# Side-chain replacements in a minibinder for a molybdenum cofactor synthesis domain protein

The target is a molybdenum cofactor synthesis domain protein from Lachnospiraceae.

Target sequence: MKVAIVSADTMIYRKQKDDTCSPIVRRVLDQVSFKTELVQPVPNDREVIRKILAKIADAQMADLILTIGGIGCREEDCVPEATKAVVDKEIPGIGESMRLFMTRTRKRAMLTRGTAGIRGKSLIVNLPGSPKIIKECLEYVLPEIVYATETAAGEHDDVEE

Starting binder sequence: GLKFDTKAEMKDYIIDRFVNVFFEEFRLFLKSPDKSFDSLHKKNPAKAREVLGDENLAIFLGDEEVLERVFNEQ

Every structure and outcome here comes from computational prediction, and none has been measured.

1. Phe60Trp replaces a ring in the binder's third helix that rests against target Tyr13, Pro43 and Val48. The variant scores below the starting design. No reliable complex is predicted, perhaps because the larger indole does not fit this patch.

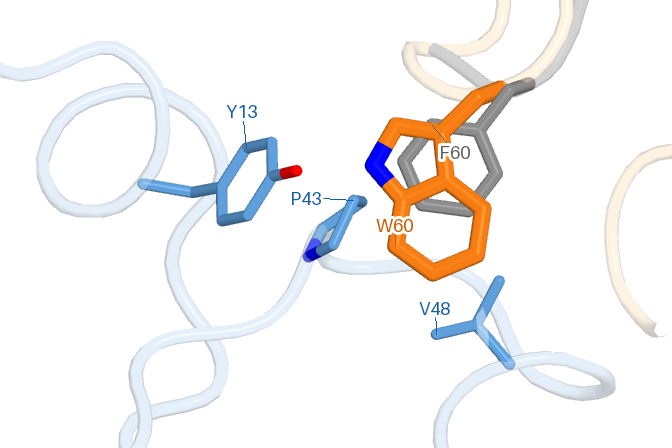
Phe60Trp, with the old side chain in gray, the new one in orange and target Tyr13, Pro43 and Val48 in blue. Dashes in these pictures mark polar contacts in a single prediction; only those that persist from model to model count as bonds in the text.

2. Ile15Tyr changes a first-helix residue that lies against target Glu47, Val48 and Lys51. It scores below the start. The binder's placement becomes uncertain, and a bulky phenol may be a poor substitute for the compact aliphatic group.

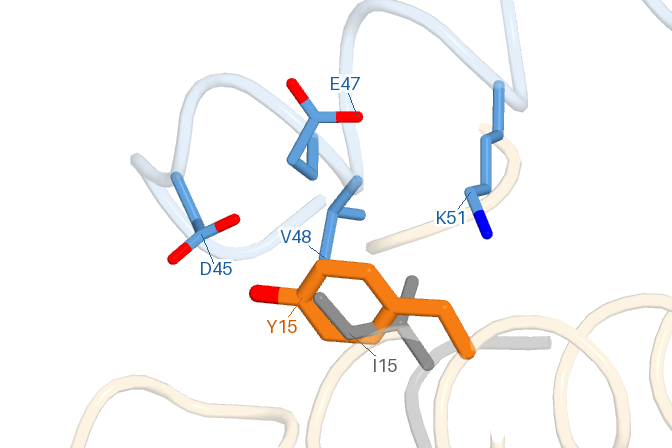
Ile15Tyr overlaid on the earlier pose, beside target Asp45, Glu47, Val48 and Lys51.

3. Ile15Thr alters the same contact with target Glu47, Val48 and Lys51. This replacement also scores below the start, with no dependable pose. Threonine keeps the branching of isoleucine but probably offers too little nonpolar surface.

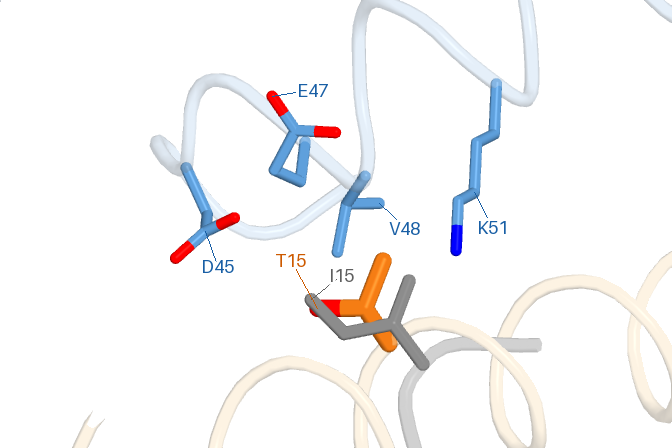
Ile15Thr near target Asp45, Glu47, Val48 and Lys51.

4. Asp12Asn and Phe37Tyr come together. In the first helix, Asp12 forms a salt bridge with target Lys51 while sitting near the like-charged Glu47; in the second, Phe37 contacts target Val39. The pair scores about level with the start and is not kept. Asn12 only grazes target Glu47 and Lys51, and Tyr37 brushes target Glu37 and Leu38. Losing an attraction and a repulsion together may have little net effect.

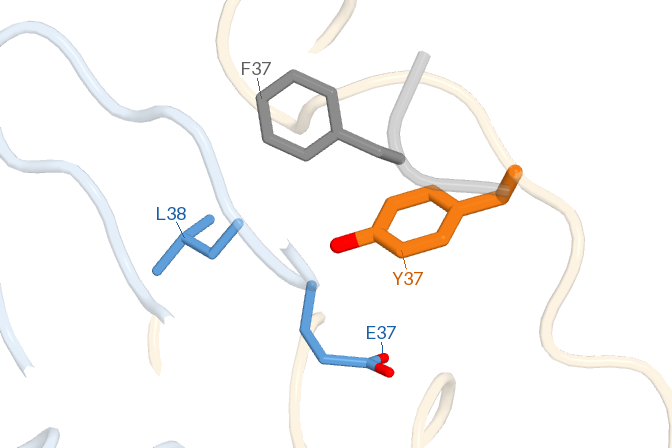
Phe37Tyr near target Glu37 and Leu38, with the old binder overlaid on the new pose.

5. Leu40Tyr changes a second-helix residue at the edge of target Leu38, and Leu61Lys changes a third-helix residue lying on target Tyr13, Arg14 and Pro43. Together they score below the start, and the complex is poorly defined. Lysine near target Arg14 could be unfavorable, but either replacement may be responsible.

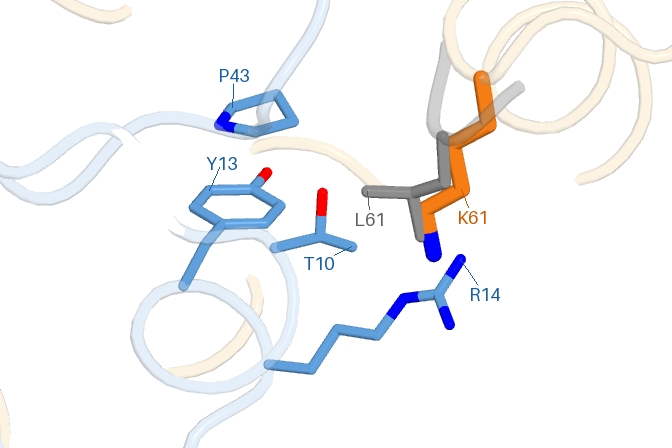
Leu61Lys with target Thr10, Tyr13, Arg14 and Pro43.

6. This round pairs Leu61Lys with Phe18Asp, in the first helix. Both original residues contact target Tyr13. The result scores below the start. No clear binding arrangement emerges, plausibly because two charges now occupy a largely nonpolar contact.

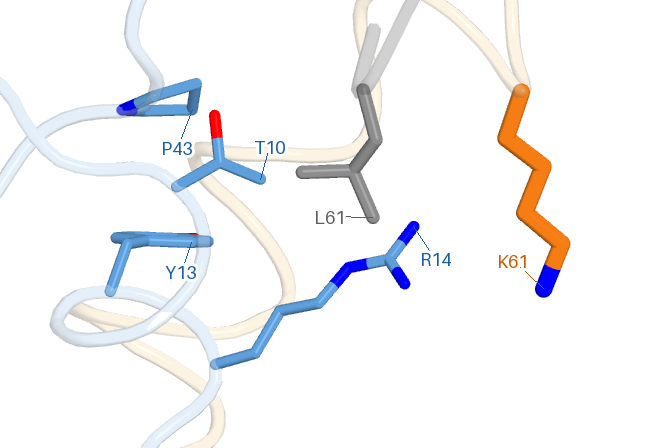
Leu61Lys overlaid on the earlier pose, with target Thr10, Tyr13, Arg14 and Pro43.

7. Asp12Leu replaces a salt-bridge partner of target Lys51, while Phe22Asn replaces a first-helix ring touching target Leu38, Gln40 and Ile52. The combination scores below the start and cannot be placed with confidence. The missing charge pair, a polar amide facing hydrophobic residues, or both could account for this.

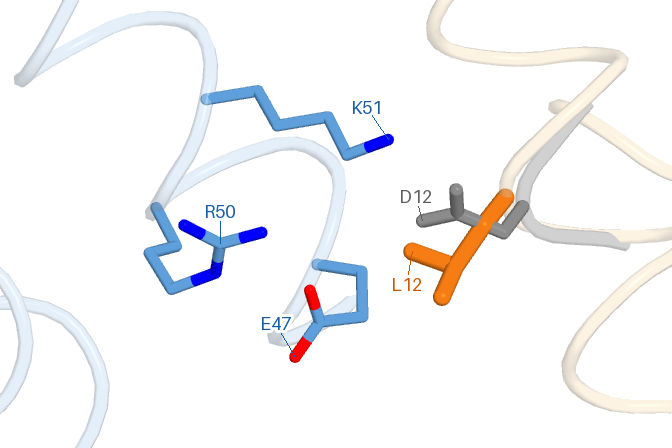
Asp12Leu overlaid on the earlier pose, near target Glu47, Arg50 and Lys51.

8. Asp16Leu accompanies Leu40Val. First-helix Asp16 lies against target Lys51 in a salt bridge, whereas Leu40 only skims target Leu38. This variant scores below the start. Its pose is unresolved; loss of the salt bridge is a plausible cause, though the two effects cannot be separated.

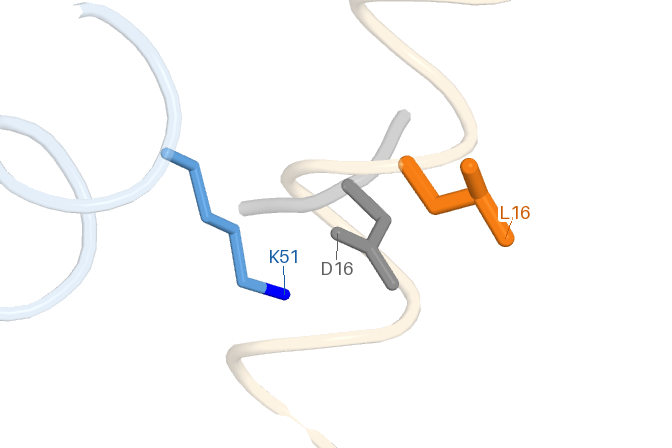
Asp16Leu overlaid on the earlier pose, beside target Lys51.

9. Ile15Phe changes the contact with target Glu47, Val48 and Lys51, and Asn44Arg changes a second-helix residue lightly touching target Tyr13 and Gln40. The pair scores below the start, without a trustworthy pose. That agrees with a poor fit for rings at binder position 15, although the arginine may contribute.

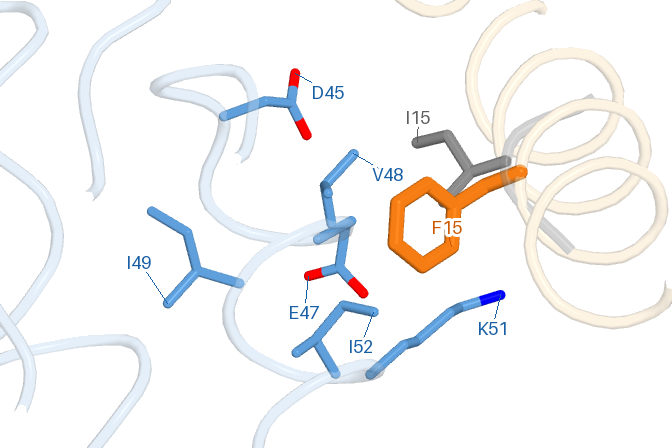
Ile15Phe overlaid on the earlier pose, among target Asp45, Glu47, Val48, Lys51 and Ile52.

10. Phe26Arg replaces a first-helix ring resting on target Leu38 and Met61. It scores below the start, which remains the best design so far. The prediction settles on no firm pose, and a charged group probably suits these two nonpolar neighbors poorly.

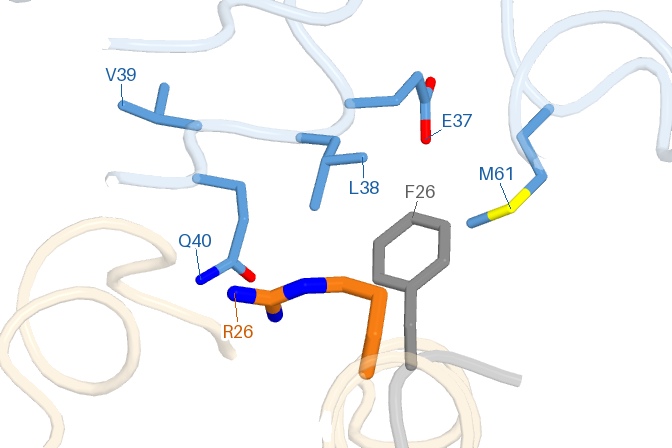
Phe26Arg with target Glu37, Leu38, Val39, Gln40 and Met61.

11. Pro45Arg changes a second-helix residue that contacts target Tyr13 and Lys15. The variant scores far above the start and becomes the best design so far. Arg45 touches the same two residues, so the contacts alone do not explain the gain. Removing proline may steady the helix, and the long arginine may cover the target's tyrosine more fully.

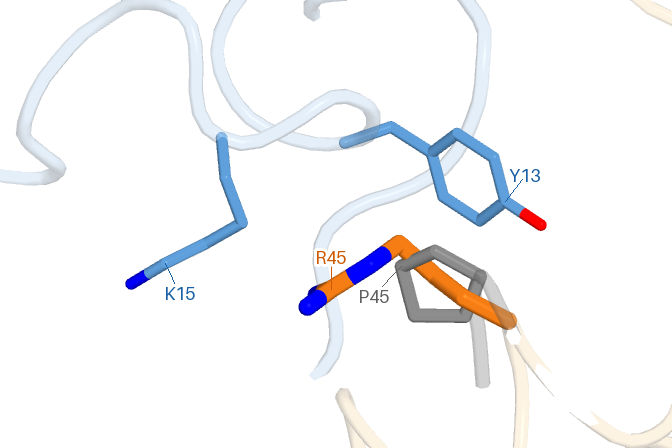
Pro45Arg beside target Tyr13 and Lys15.

12. With Arg45 in place, Phe18His alters a ring lying against target Tyr13. It scores below the best design so far and is dropped. His18 makes a hydrogen bond to that tyrosine, and binder Asp38 gains a salt bridge with target Lys15. These polar contacts apparently do not repay the loss of a hydrophobic ring.

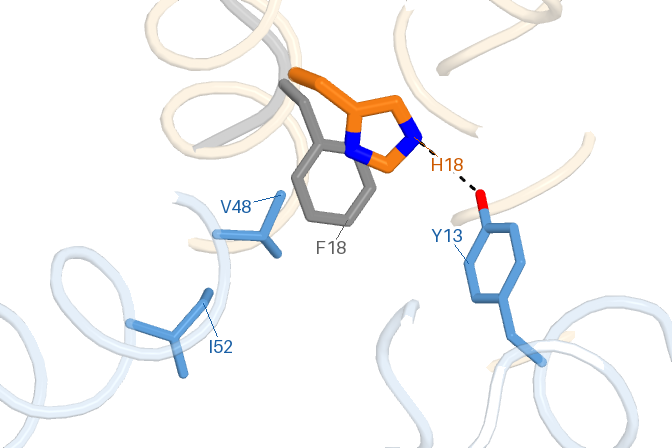
Phe18His near target Tyr13, Val48 and Ile52.

13. Phe26Met replaces the ring on target Leu38 and Met61. Scoring above the best design so far, it is carried forward. Met26 keeps both contacts and also reaches target Gln40 and Ile56. Other packing shifts: binder Phe18 gains target Pro43, for example, while binder Phe60 loses target Tyr13. A flexible nonpolar chain seems to follow this surface better than a rigid ring or a charged arginine.

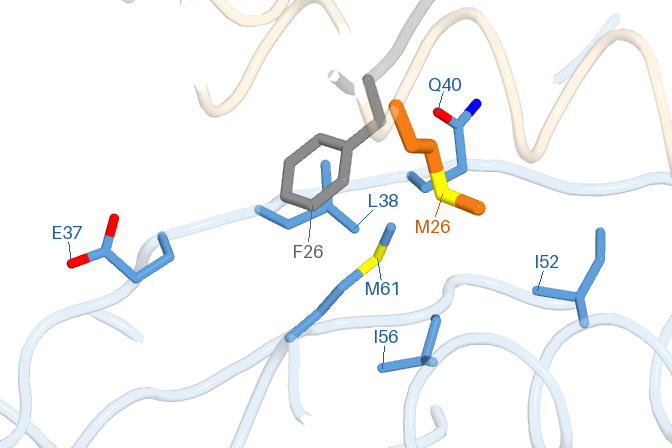
Phe26Met among target Leu38, Gln40, Ile52, Ile56 and Met61.

14. Asp38Ser changes a second-helix residue in marginal contact with target Lys15. The variant scores about the same as the best design so far, and Asp38 stays. Ser38 has no persistent partner, while binder His41 moves its hydrogen bond from the backbone of target Val39 to that of Tyr13. The aspartate appears to contribute little in this design.

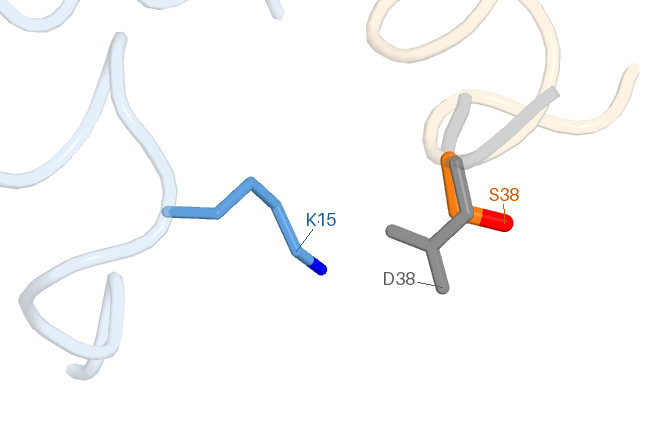
Asp38Ser beside target Lys15.

15. Phe22Leu is combined with Asn44Gln. At this stage Phe22 contacts target Tyr13, Gln40, Val42, Pro43 and Ile52, and Asn44 just reaches target Gln40. The pair scores above the best design so far, and both replacements are kept. Leu22 retains only target Ile52, Gln44 forms a hydrogen bond with target Gln40, and binder Met26 now also touches target Ile52. The longer amide may supply useful reach and the smaller leucine may make room for methionine, but neither can be credited alone.

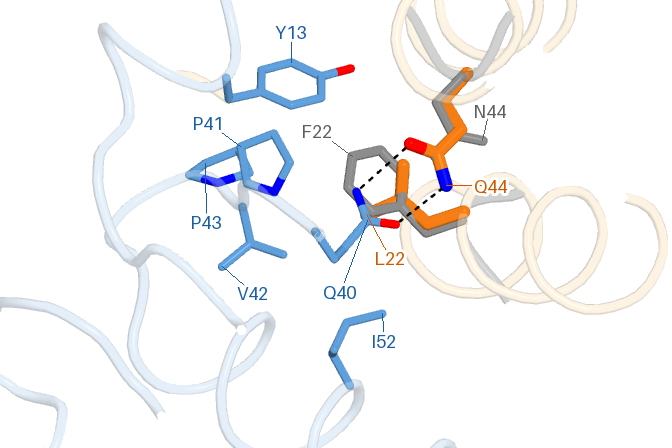
Phe22Leu and Asn44Gln with target Tyr13, Gln40, Val42, Pro43 and Ile52.

16. Asp12Pro replaces the aspartate paired with target Lys51, and Leu40Val shortens a residue that brushes target Leu38 and Gln40. This round scores below the best design so far. Neither new residue holds a steady target contact, and the third helix rearranges its packing. Proline removes the salt bridge and could distort the first helix, though valine may share the blame.

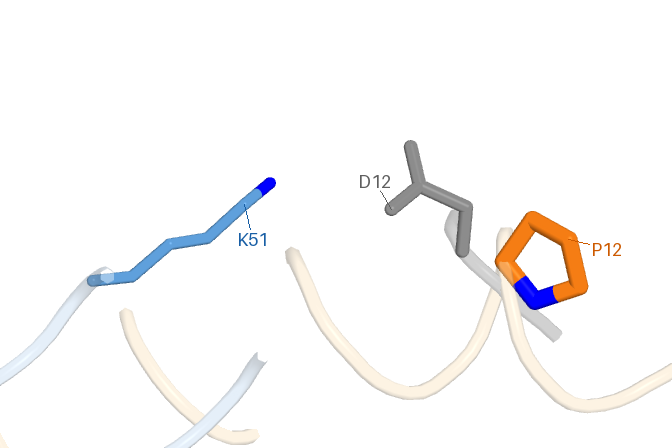
Asp12Pro beside target Lys51.

17. Ile15Tyr and Leu30Tyr both lie in the first helix, where Ile15 now contacts target Glu47 and Val48, and Leu30 contacts target Glu37 and Met61. The variant scores below the best design so far. Tyr15 gains a hydrogen bond to target Asp45 but leaves Val48; Tyr30 keeps its neighbors and adds a hydrogen bond to the backbone of target Met61. Since Ile15Tyr also scores lower alone, the lost packing on target Val48 is a likely cost.

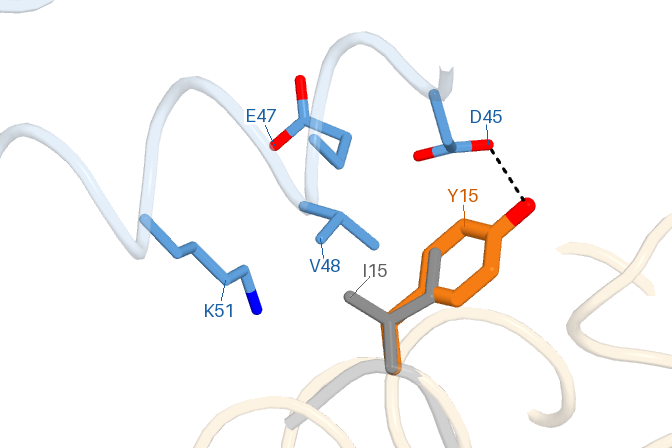
Ile15Tyr with target Asp45, Glu47, Val48 and Lys51.

18. Phe60Leu replaces the third-helix ring, which now rests on target Pro43 and Val48. It scores above the best design so far and is retained. Leu60 makes only glancing contact with target Asp45 and Val48, so added packing does not explain the result. Taken with Phe60Trp, it suggests that less bulk is easier to accommodate here.

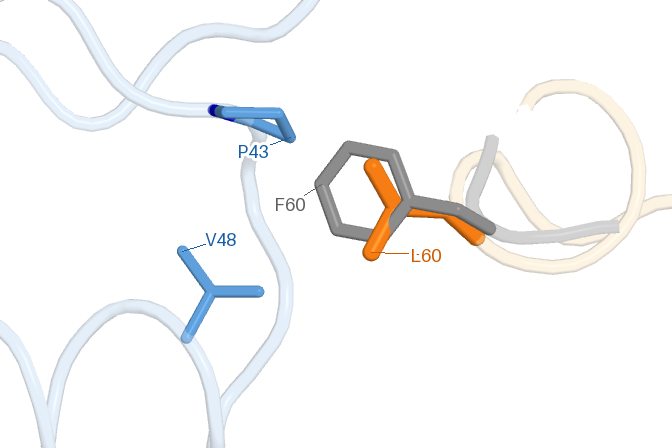
Phe60Leu near target Pro43 and Val48.

19. Phe37Val changes a ring that now spans target Arg26, Glu37, Leu38 and Val39. The variant scores on a par with the best design so far and is not adopted. Val37 barely reaches target Val39, and binder His41 stops packing against that residue, while binder Phe29 gains target Leu38. The new contact may compensate, or the ring may matter less than its contacts suggest.

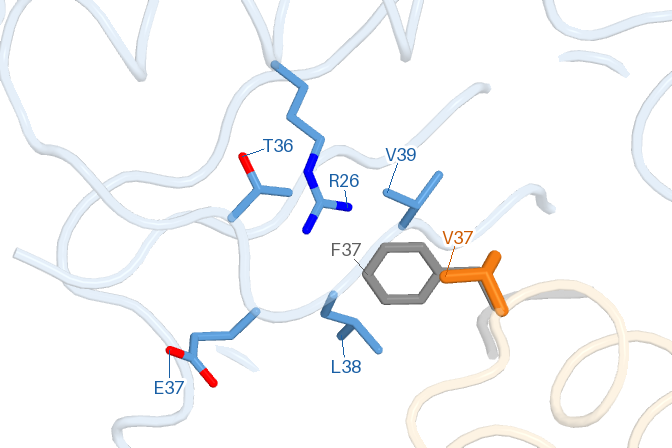
Phe37Val with target Arg26, Thr36, Glu37, Leu38 and Val39.

The best design overall comes from round 18. It carries Phe22Leu, Phe26Met, Asn44Gln, Pro45Arg and Phe60Leu, scores far above the start, and has a confidently predicted interface.

Final binder sequence: GLKFDTKAEMKDYIIDRFVNVLFEEMRLFLKSPDKSFDSLHKKQRAKAREVLGDENLAILLGDEEVLERVFNEQ

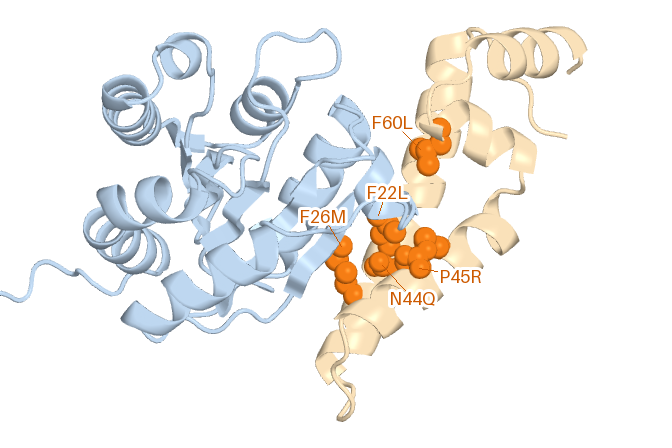
The final complex, with the target in pale blue, the binder in pale orange and side chains that differ from the start as orange spheres.

The predictions favor a binder whose first helix presents a closely fitted nonpolar face. Binder Ile15 and Val19 cover target Val48, and binder Phe18 lies against target Tyr13 and Pro43. Further along, binder Leu22, Phe23, Met26 and Leu30 share the surface formed by target Leu38, Ile52, Ile56, Ala59 and Met61. Among the residues tried, position 15 does best with isoleucine, 18 with phenylalanine and 26 with flexible methionine. Salt bridges border this face, joining binder Lys11 to target Asp45 and binder Asp12 and Asp16 to target Lys51.

In the second helix, the largest predicted gain comes from arginine in place of proline at position 45, beside target Tyr13, Arg14 and Lys15. Binder His41 forms a hydrogen bond with the backbone of target Val39, and binder Gln44, favored together with Leu22, forms one with target Gln40. Binder positions 37 and 38 tolerate the replacements tried. In the third helix, the predictions favor leucine at position 60, with Leu61 retained against target Pro43.

The predictions weigh against aromatic or small polar residues at binder position 15, histidine at 18, arginine at 26 and extra bulk at 60. Lysine at 61, asparagine at 22 and nonpolar replacements for Asp12 or Asp16 are also suspect, although they appear only in paired replacements. Against this target, an added hydrogen bond does not appear to raise predicted binding when it costs a well-fitted hydrophobic side chain.